Mutating an antibody against a Tenacibaculum phage protein

The starting design is an antibody Fv that sits across a mostly helical face of its target, an HK97 gp10 family phage protein from Tenacibaculum. All structures and binding changes described here are computational predictions, not experimental observations.

Target sequence: MATLKEQLDRVKKLNPTRISKILFDSIRSIEKDLIEINTENQLSEGVDSEGKRLFNKRTKRSVYSPLTEEISGGRKKAGTPYTLEDTGDFYKGFFIETKKDKAVFSSKDSKTPLLVAEYGEIFGLTDKNLEAVIQKKLLPLLQKEIRRTLGI

Starting design: VH: QVQLVQSGAEVKKPGASVKVSCKASGYTFTFWLINWVRQAPRQGLEWMGMIDPADGETRYAQKFKDRVTMTRDTSTSTVYMELSSLRSEDTAVYYCARSPPFFPPIGQFNYWGQGTLVTVSS VL: DIVMTQTPLSLSVTPGQPASISCRSSESLLDDEGRNALYWYLHKPGQPPQLLIYLASKRRSGVPDRFSGSGSGTDFTLKISRVEAEDVGVYYCMQSLQFPITFGGGTKVEIK

Predicted structure:
Amino acid sequence: MATLKEQLDRVKKLNPTRISKILFDSIRSIEKDLIEINTENQLSEGVDSEGKRLFNKRTKRSVYSPLTEEISGGRKKAGTPYTLEDTGDFYKGFFIETKKDKAVFSSKDSKTPLLVAEYGEIFGLTDKNLEAVIQKKLLPLLQKEIRRTLGI
Amino acid sequence: QVQLVQSGAEVKKPGASVKVSCKASGYTFTFWLINWVRQAPRQGLEWMGMIDPADGETRYAQKFKDRVTMTRDTSTSTVYMELSSLRSEDTAVYYCARSPPFFPPIGQFNYWGQGTLVTVSS
Amino acid sequence: DIVMTQTPLSLSVTPGQPASISCRSSESLLDDEGRNALYWYLHKPGQPPQLLIYLASKRRSGVPDRFSGSGSGTDFTLKISRVEAEDVGVYYCMQSLQFPITFGGGTKVEIK
């Protein structure tokens, strides 16, 4: 049976810096899974990170034109929503960078600055998907590690 | 590389039980759901149920509810489906399949095991 | 339970010709965000089922562009613009709007 002093020392280990580290380690542990949601369950569905239809700010459209279909050799079907997938290089370049106070989604693909300028909010999970991930996946990981630290 | 590898074929007598395993690799085991789908000879696909490996929570199709048990072992990244009181009509290929943990993409089975043939004969 | 009805039960198609498969659900498959919880799978002999189309109209990466899905609510269609020998198998629609997840009865596609 742990003494009261030993239990108090365990609680002191849960300072803000330690909690932040546990959180970001948990995010890193599911990085590939989070990226899969952003690309395969949001962008490939024509949905941006705010849950809205992907919309090109320059052309003011949300679907491919017949001319675009012809130019792409059929890869981009007229009347179908944008996905930003094209050759797949944008999706393959996805990564999550963890900074002191945040986790940032981005892509190493050279088209990234253009795609952000034209489509806006394309990185990260929608509020609905983020809530589901936090509640069902991330929070249990965090709780498990906190319990381990406290010896309960 | 996401991969689901199932246990080998089994031959069972009516009234017995079978336990099929599905070992996951290439992703975070507790992040995604595992579904079980079967196909009897000359018949369609049939969803049996699903498990969330994070907490072991399950959902079963009513047809199987009294005979199926799905479990997981997080230390081996393995899901199990046990079907009891086997009948000849349970002869089928049984598949595990991974899906996202939220609606409606919960039905997006991008990755499947190779299938396990279970033969129930007297 | 949501009942999924496919027509036809089978198709015999000359190579290079189009094919069209219908799927009807007993209830609307639209979720509260306007997405159709409808999927198309192809089951080839000796292989596990493979996802072709998700959310009614989205083609999975790697699926040839001759496959397309359309429809909304209760009526959905899978089209193959030019059937090839590798397209032989049984096609299933499936809904995930609510439990239990249910499949259509299947449509067998074969080459004449």
């Amino acid at each position: 049976m742990a003494t009261l002093k030993e239990q108090l020392d365990r609680v002191k280990k849960l300072n803000p810096t330690r909690i932040s580290k546990i959180l970001f380690d948990s995010i890193r542990s599911i990085e590939k899974d989070l990226i899969e949601i952003n690309t395969e369950n949001q962008l490939s569905e024509g949905v941006d990170s705010e849950g809205k239809r992907l919309f090109n700010k320059r052309t003011k459209r949300s679907v491919y034109s017949p001319l675009t279909e012809e130019i792409s050799g059929g890869r981009k079907k007229a009347g179908t929503p944008y996905t930003l997938e094209d050759t797949g290089d944008f999706y393959k370049g996805f990564f999550i960078e963890t900074k002191k106070d945040k986790a940032v989604f981005s892509s190493k693909d050279s088209k990234t600055p253009l795609l952000v300028a034209e489509y806006g909010e394309i990185f990260g999970l929608t509020d609905k998907n983020l809530e589901a991930v936090i509640q069902k996946k991330l929070l249990p990981l965090l709780q498990k590690e906190i319990r381990r630290t406290l010896g309960i | 590389q996401v991969q689901l590898v199932q246990s080998g074929a089994e031959v069972k007598k009516p009234g017995a039980s079978v336990k099929v395993s599905c070992k996951a690799s290439g992703y975070t085991f507790t992040f995604w759901l595992i579904n079980w789908v079967r196909q009897a000879p000359r018949q369609g696909l049939e969803w049996m149920g699903m498990i969330d490996p994070a907490d072991g929570e399950t959902r079963y199709a009513q047809k199987f509810k009294d005979r199926v048990t799905m479990t997981r072992d997080t230390s081996t990244s393995t899901v199990y489906m046990e079907l009891s009181s086997l009948r000849s009509e349970d002869t089928a290929v049984y598949y595990c399949a991974r899906s996202p943990p939220f609606f409606p993409p919960i039905g997006q089975f991008n990755y499947w095991g190779q299938g396990t043939l279970v033969t129930v004969s007297s | 339970d949501i009942v999924m009805t496919q027509t036809p039960l089978s198709l015999s198609v000359t190579p290079g010709q189009p094919a069209s498969i219908s799927c009807r659900s007993s209830e609307s498959l639209l979720d509260d965000e306007g997405r159709n919880a409808l999927y198309w799978y192809l089951h080839k002999p000796g292989q596990p089922p493979q996802l072709l189309i998700y959310l009614a109209s989205k083609r999975r990466s790697g699926v040839p562009d001759r496959f397309s899905g359309s429809g909304s609510g209760t009526d959905f269609t899978l089209k193959i613009s030019r059937v090839e020998a590798e397209d032989v198998g049984v096609y299933y629609c499936m809904q995930s709007l609510q439990f239990p997840i249910t499949f259509g009865g299947g449509t067998k596609v074969e080459i004449k």

Residues are numbered sequentially along each chain. Heavy-chain Phe31 lies against target Ile30, Leu34, Ile37 and Val133, with heavy-chain Trp32 and Phe102 also meeting Ile37. Heavy-chain Arg98 and Asp52 form salt bridges with target Glu36 and Lys137, respectively. The light chain covers target Ser44 and Glu45 and reaches the loop carrying Lys77. Each variant is compared with the baseline, the best design so far.

Q: What happens with heavy-chain Y27F in CDR-H1, together with P100E and F103S in CDR-H3?

A: Predicted affinity is lower. In the baseline, Tyr27 only grazes target Asp33, Pro100 grazes target Asn41, and Phe103 makes no lasting contact. The variant cannot be placed reliably on the target, so its contacts are unknown. Altered loop shape is a possible cause, but no single mutation can be blamed.

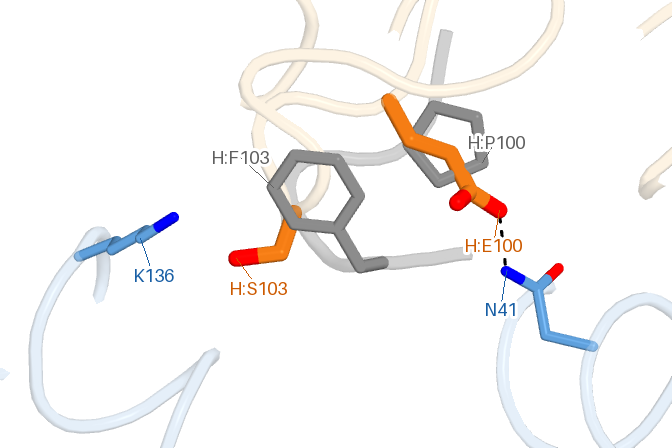
Heavy-chain P100E and F103S are shown with target Asn41 and Lys136, with old side chains gray, new ones orange and target residues blue. Only one of the repeated predictions is pictured each time, with dashes for its possible hydrogen bonds; some don't hold up in repeat predictions, and the text doesn't count them.

Q: How does heavy-chain Y27V fare on its own?

A: The modelled interface deteriorates, and no dependable pose emerges. Tyr27's marginal contact with target Asp33 hardly explains this. Its ring may support CDR-H1 in a way that a small, branched valine cannot.

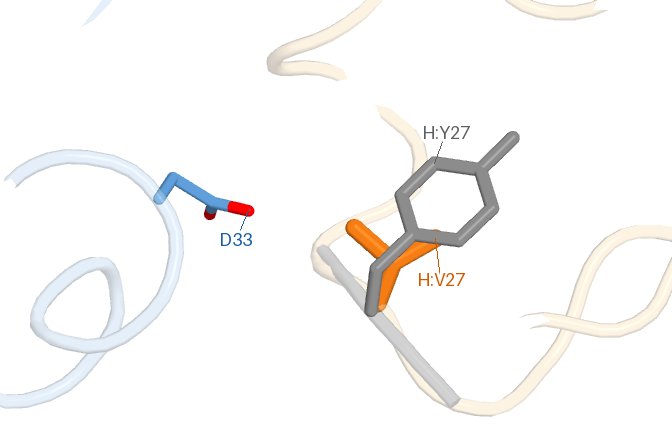
Heavy-chain Y27V is shown with target Asp33.

Q: What does the charge reversal heavy-chain R98E do at the base of CDR-H3?

A: It is predicted to diminish binding. Arg98 pairs with target Glu36, and a glutamate would probably turn that attraction into repulsion, although the variant's placement is uncertain.

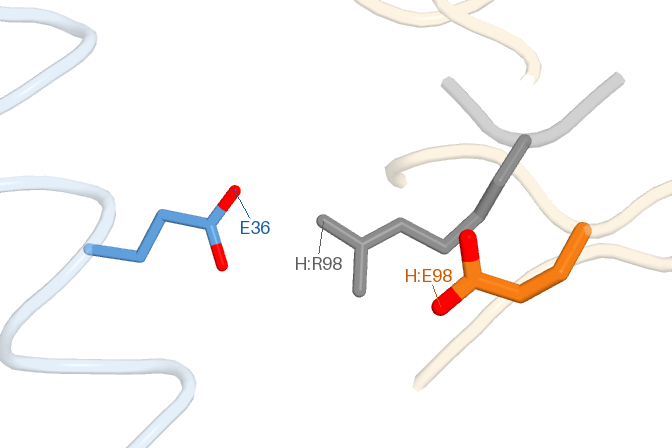
Heavy-chain R98E is shown with target Glu36.

Q: What follows from combining heavy-chain I106P and F109L in CDR-H3 with light-chain R59Y in CDR-L2?

A: The modelled interface improves, and this variant becomes the baseline. Neither heavy-chain position holds a steady target contact before or after. Light-chain Arg59 only brushes target Arg75 and Lys77, whereas Tyr59 rests against Lys77. Hydrogen bonds from heavy-chain Gln108 to target Asn41 and from light-chain Ser61 to target Glu85 are lost. Removing a positive charge beside a basic loop may help, as may stiffening CDR-H3 with proline, but the contributions cannot be separated.

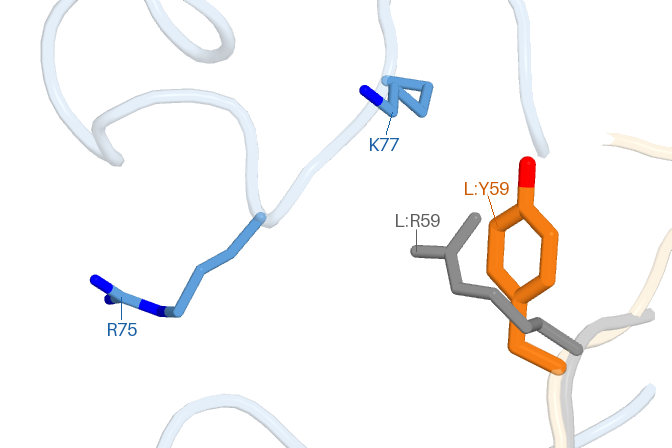
Light-chain R59Y is shown with target Arg75 and Lys77.

Q: What if light-chain Y59A trims that tyrosine to alanine?

A: Predicted affinity is about the same, and Tyr59 stays. Packing against target Lys77 disappears, while light-chain Ser61 regains its hydrogen bond to target Glu85 and the backbone of heavy-chain Thr28 gains one to target Asp33. Either the ring contributes little or these bonds make up for it.

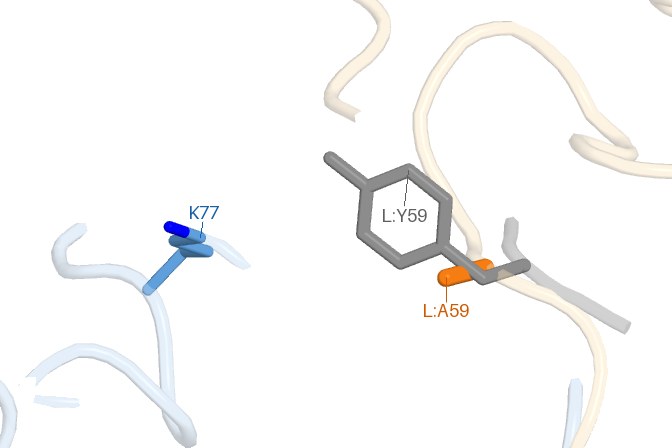
Light-chain Y59A is shown with target Lys77.

Q: How does heavy-chain A54V in CDR-H2 affect the design?

A: The modelled interface is about as good as before, so the baseline keeps Ala54. Alanine skims target Lys136 and Lys137, while the larger valine reaches target Pro140. This added nonpolar contact apparently offers little net benefit.

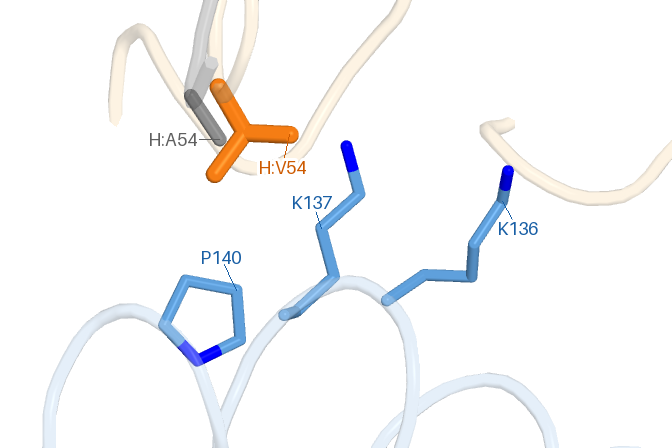
Heavy-chain A54V is shown with target Lys136, Lys137 and Pro140.

Q: What is the effect of heavy-chain F31H and F102T with light-chain R35E?

A: Predicted affinity is far lower. In the baseline, Phe31 in CDR-H1 covers the hydrophobic patch between target helices, Phe102 in CDR-H3 contacts target Ile37, Asn41 and Asn129, and Arg35 in CDR-L1 forms a salt bridge with target Glu45. The variant has no trustworthy pose. Smaller polar side chains probably suit the patch poorly, and the new glutamate may repel Glu45, but each mutation's share is unknown.

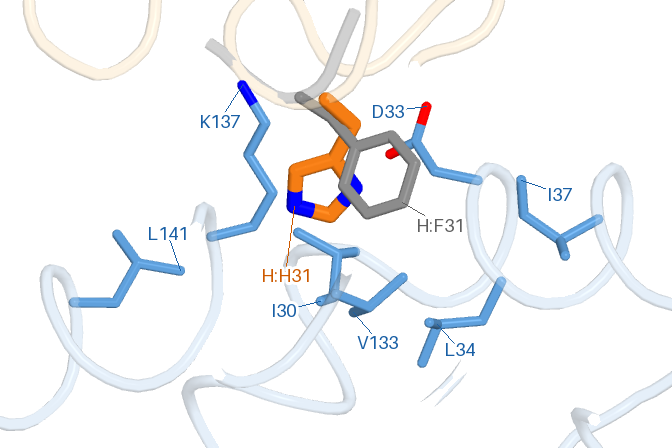
Heavy-chain F31H is overlaid on the earlier design's pose, with target Ile30, Asp33, Leu34, Ile37, Val133 and Lys137.

Q: What comes of T28R, E57Q and P101S, one in each heavy-chain CDR?

A: The modelled interface deteriorates sharply, leaving the antibody's position unresolved. Thr28 hydrogen-bonds to target Asp33 and the Ser29 backbone, and lies against Ile30. Glu57 pairs with target Lys136, and Pro101 leans on target Lys137. Crowding by arginine, a lost charge pair and a looser CDR-H3 are all plausible causes.

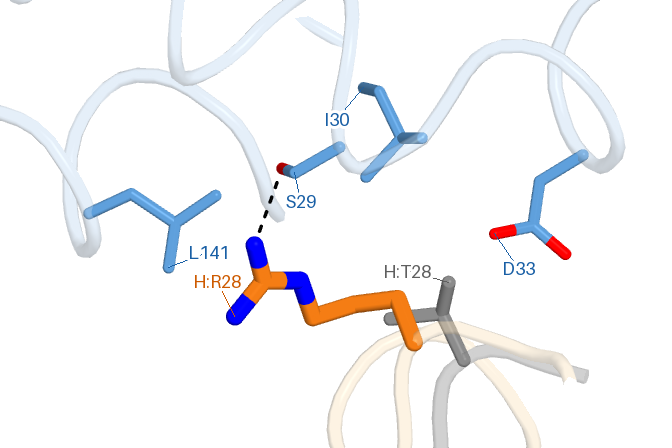
Heavy-chain T28R is shown with target Ser29, Ile30, Asp33 and Leu141.

Q: How does heavy-chain R98H fare alongside light-chain D32Q and L55Y?

A: The combination is predicted to diminish binding greatly. Histidine is shorter than arginine and mostly neutral, so it is unlikely to preserve the salt bridge to target Glu36. Asp32 in CDR-L1 scarcely meets target Lys128, while Leu55 in CDR-L2 sits against target Glu45, where tyrosine might be too bulky. Without a reliable pose, these remain inferences.

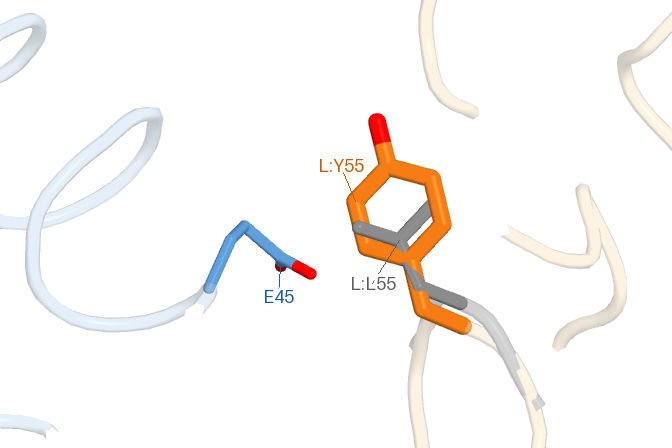
Light-chain L55Y is shown with target Glu45.

Q: What does light-chain K58Q do in CDR-L2?

A: Predicted affinity is higher, and the mutation is carried forward. Both lysine and glutamine lie against target Glu45, and light-chain Tyr54 now also packs against target Ser44. Lys58 is close to target Arg53 in the starting design, so a neutral side chain may ease repulsion while keeping the packing.

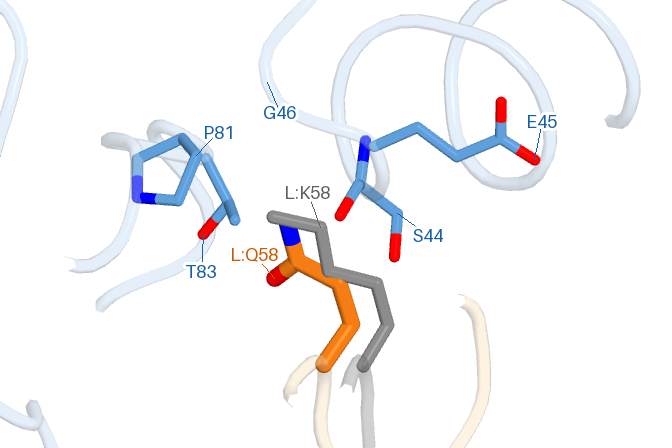
Light-chain K58Q is shown with target Ser44, Glu45, Gly46, Pro81 and Thr83.

Q: What does heavy-chain Q108K do in CDR-H3?

A: It is predicted to boost binding and joins the baseline. Lysine keeps glutamine's hydrogen bond to the backbone of target Glu40, and adds a hydrogen bond to target Ser44 and a salt bridge with Glu45. Its long, positively charged side chain appears well matched to this acidic helix end.

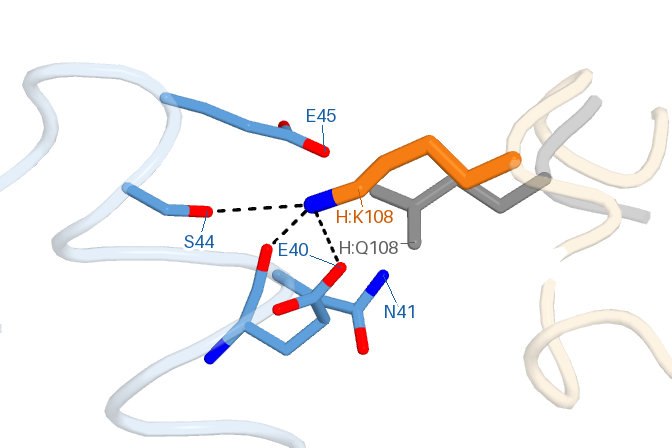
Heavy-chain Q108K is shown with target Glu40, Asn41, Ser44 and Glu45.

Q: What happens when heavy-chain W32Y exchanges aromatic rings in CDR-H1?

A: The modelled interface deteriorates severely. Tyrosine retains the hydrogen bond to target Asp33 and packing against Asp33 and Glu36, even adding a hydrogen bond to Glu36. However, it loses target Ile37, and the backbone of heavy-chain Thr28 loses its bond to Asp33. An extra polar contact seemingly cannot replace the hydrophobic reach of tryptophan's larger ring.

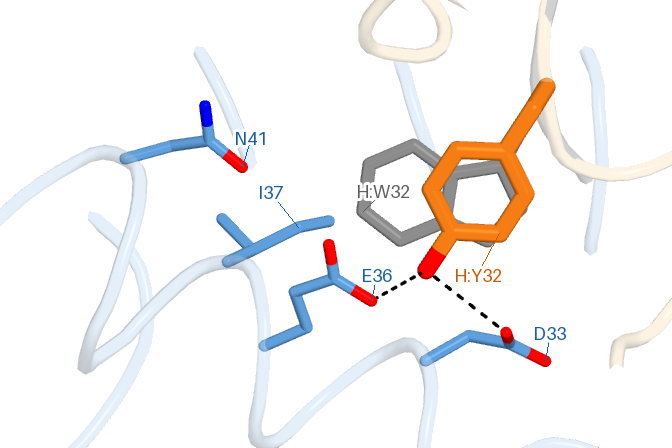
Heavy-chain W32Y is shown with target Asp33, Glu36, Ile37 and Asn41.

Q: How does the design respond to heavy-chain R98A?

A: Predicted affinity is much lower, and the pose becomes uncertain. Alanine cannot form the salt bridge with target Glu36. Since glutamate also fares poorly here, as does the variant containing histidine, the position probably needs arginine's charge and reach.

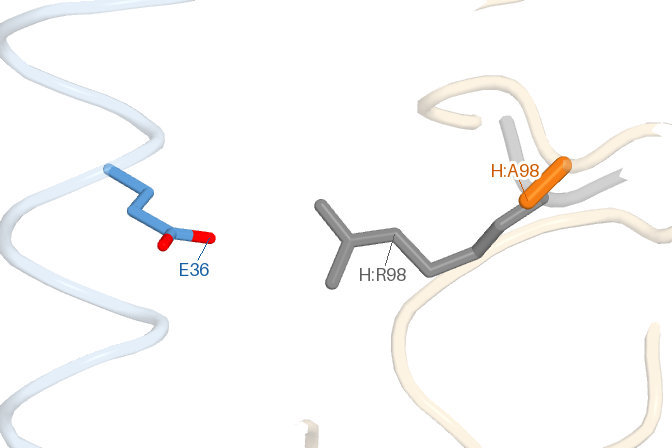
Heavy-chain R98A is shown with target Glu36.

Q: What results from heavy-chain W32F and P53A with the light-chain reversion Y59R?

A: Together they are predicted to diminish binding substantially. Phe32 still meets target Asp33 and Glu36 but lacks the hydrogen bond to Asp33 and the contact with Ile37. Position 53 in CDR-H2 has no stable target contact either way, and Arg59 trades packing on target Lys77 for a hydrogen bond to the target Arg75 backbone. Heavy-chain Asp55 and Glu57 lose their salt bridges to target Lys136, and light-chain Gln58 leaves target Glu45. Losing Ile37 echoes W32Y, though the other mutations may contribute.

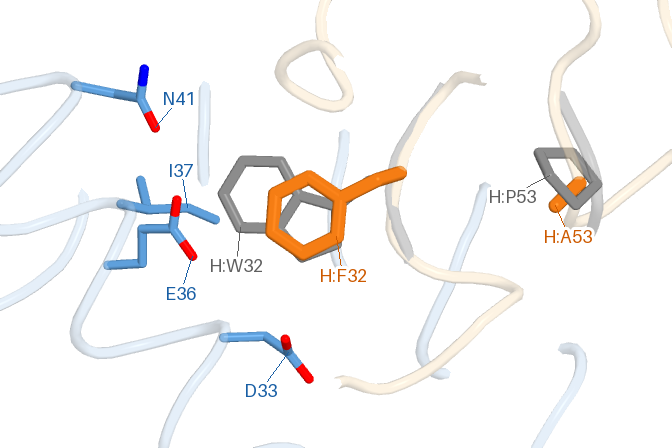
Heavy-chain W32F and P53A are shown with target Asp33, Glu36, Ile37 and Asn41.

Q: What is the effect of heavy-chain D52A in CDR-H2?

A: Predicted affinity is far lower. The salt bridge with target Lys137 vanishes, and alanine makes no lasting contact in its place. Heavy-chain Asp55 also loses its bridge to target Lys136, suggesting that Asp52 helps hold this acidic loop against both lysines.

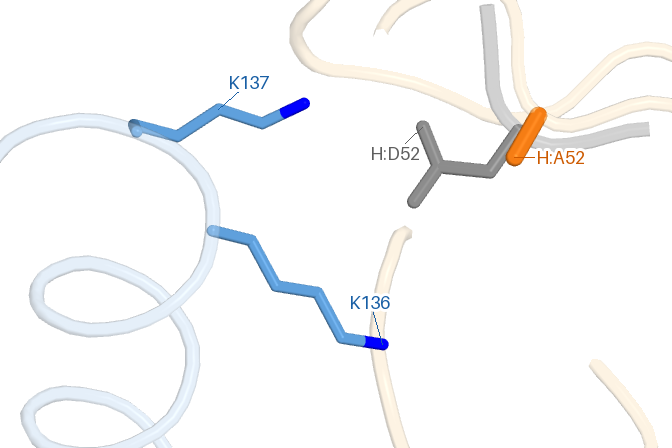
Heavy-chain D52A is shown with target Lys136 and Lys137.

The best design overall carries heavy-chain I106P, Q108K and F109L with light-chain K58Q and R59Y. Its interface is modelled with confidence, and its predicted affinity is far higher than the starting design's.

Final design: VH: QVQLVQSGAEVKKPGASVKVSCKASGYTFTFWLINWVRQAPRQGLEWMGMIDPADGETRYAQKFKDRVTMTRDTSTSTVYMELSSLRSEDTAVYYCARSPPFFPPPGKLNYWGQGTLVTVSS VL: DIVMTQTPLSLSVTPGQPASISCRSSESLLDDEGRNALYWYLHKPGQPPQLLIYLASQYRSGVPDRFSGSGSGTDFTLKISRVEAEDVGVYYCMQSLQFPITFGGGTKVEIK

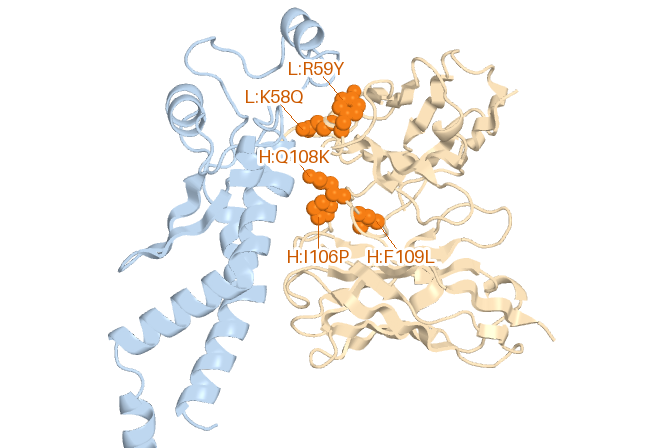
The whole final complex is shown with the target pale blue, the binder pale orange and side chains that differ from the start as orange spheres.

Against this target, the predictions favor an aromatic core flanked by complementary charges. Heavy-chain Phe31, Trp32 and Phe102 cover the patch around target Ile37, with the most direct evidence for tryptophan at position 32. Around them, the favored heavy-chain residues are positive Arg98 facing target Glu36, positive Lys108 facing target Ser44 and Glu45, and negative Asp52 facing target Lys137.

On the light chain, neutral glutamine is preferred to lysine at position 58, while position 59 accepts tyrosine or alanine. The predictions argue against shrinking the core aromatics, removing or reversing the heavy-chain charges paired with the target, and replacing heavy-chain Tyr27 with valine, even though that tyrosine hardly meets the target.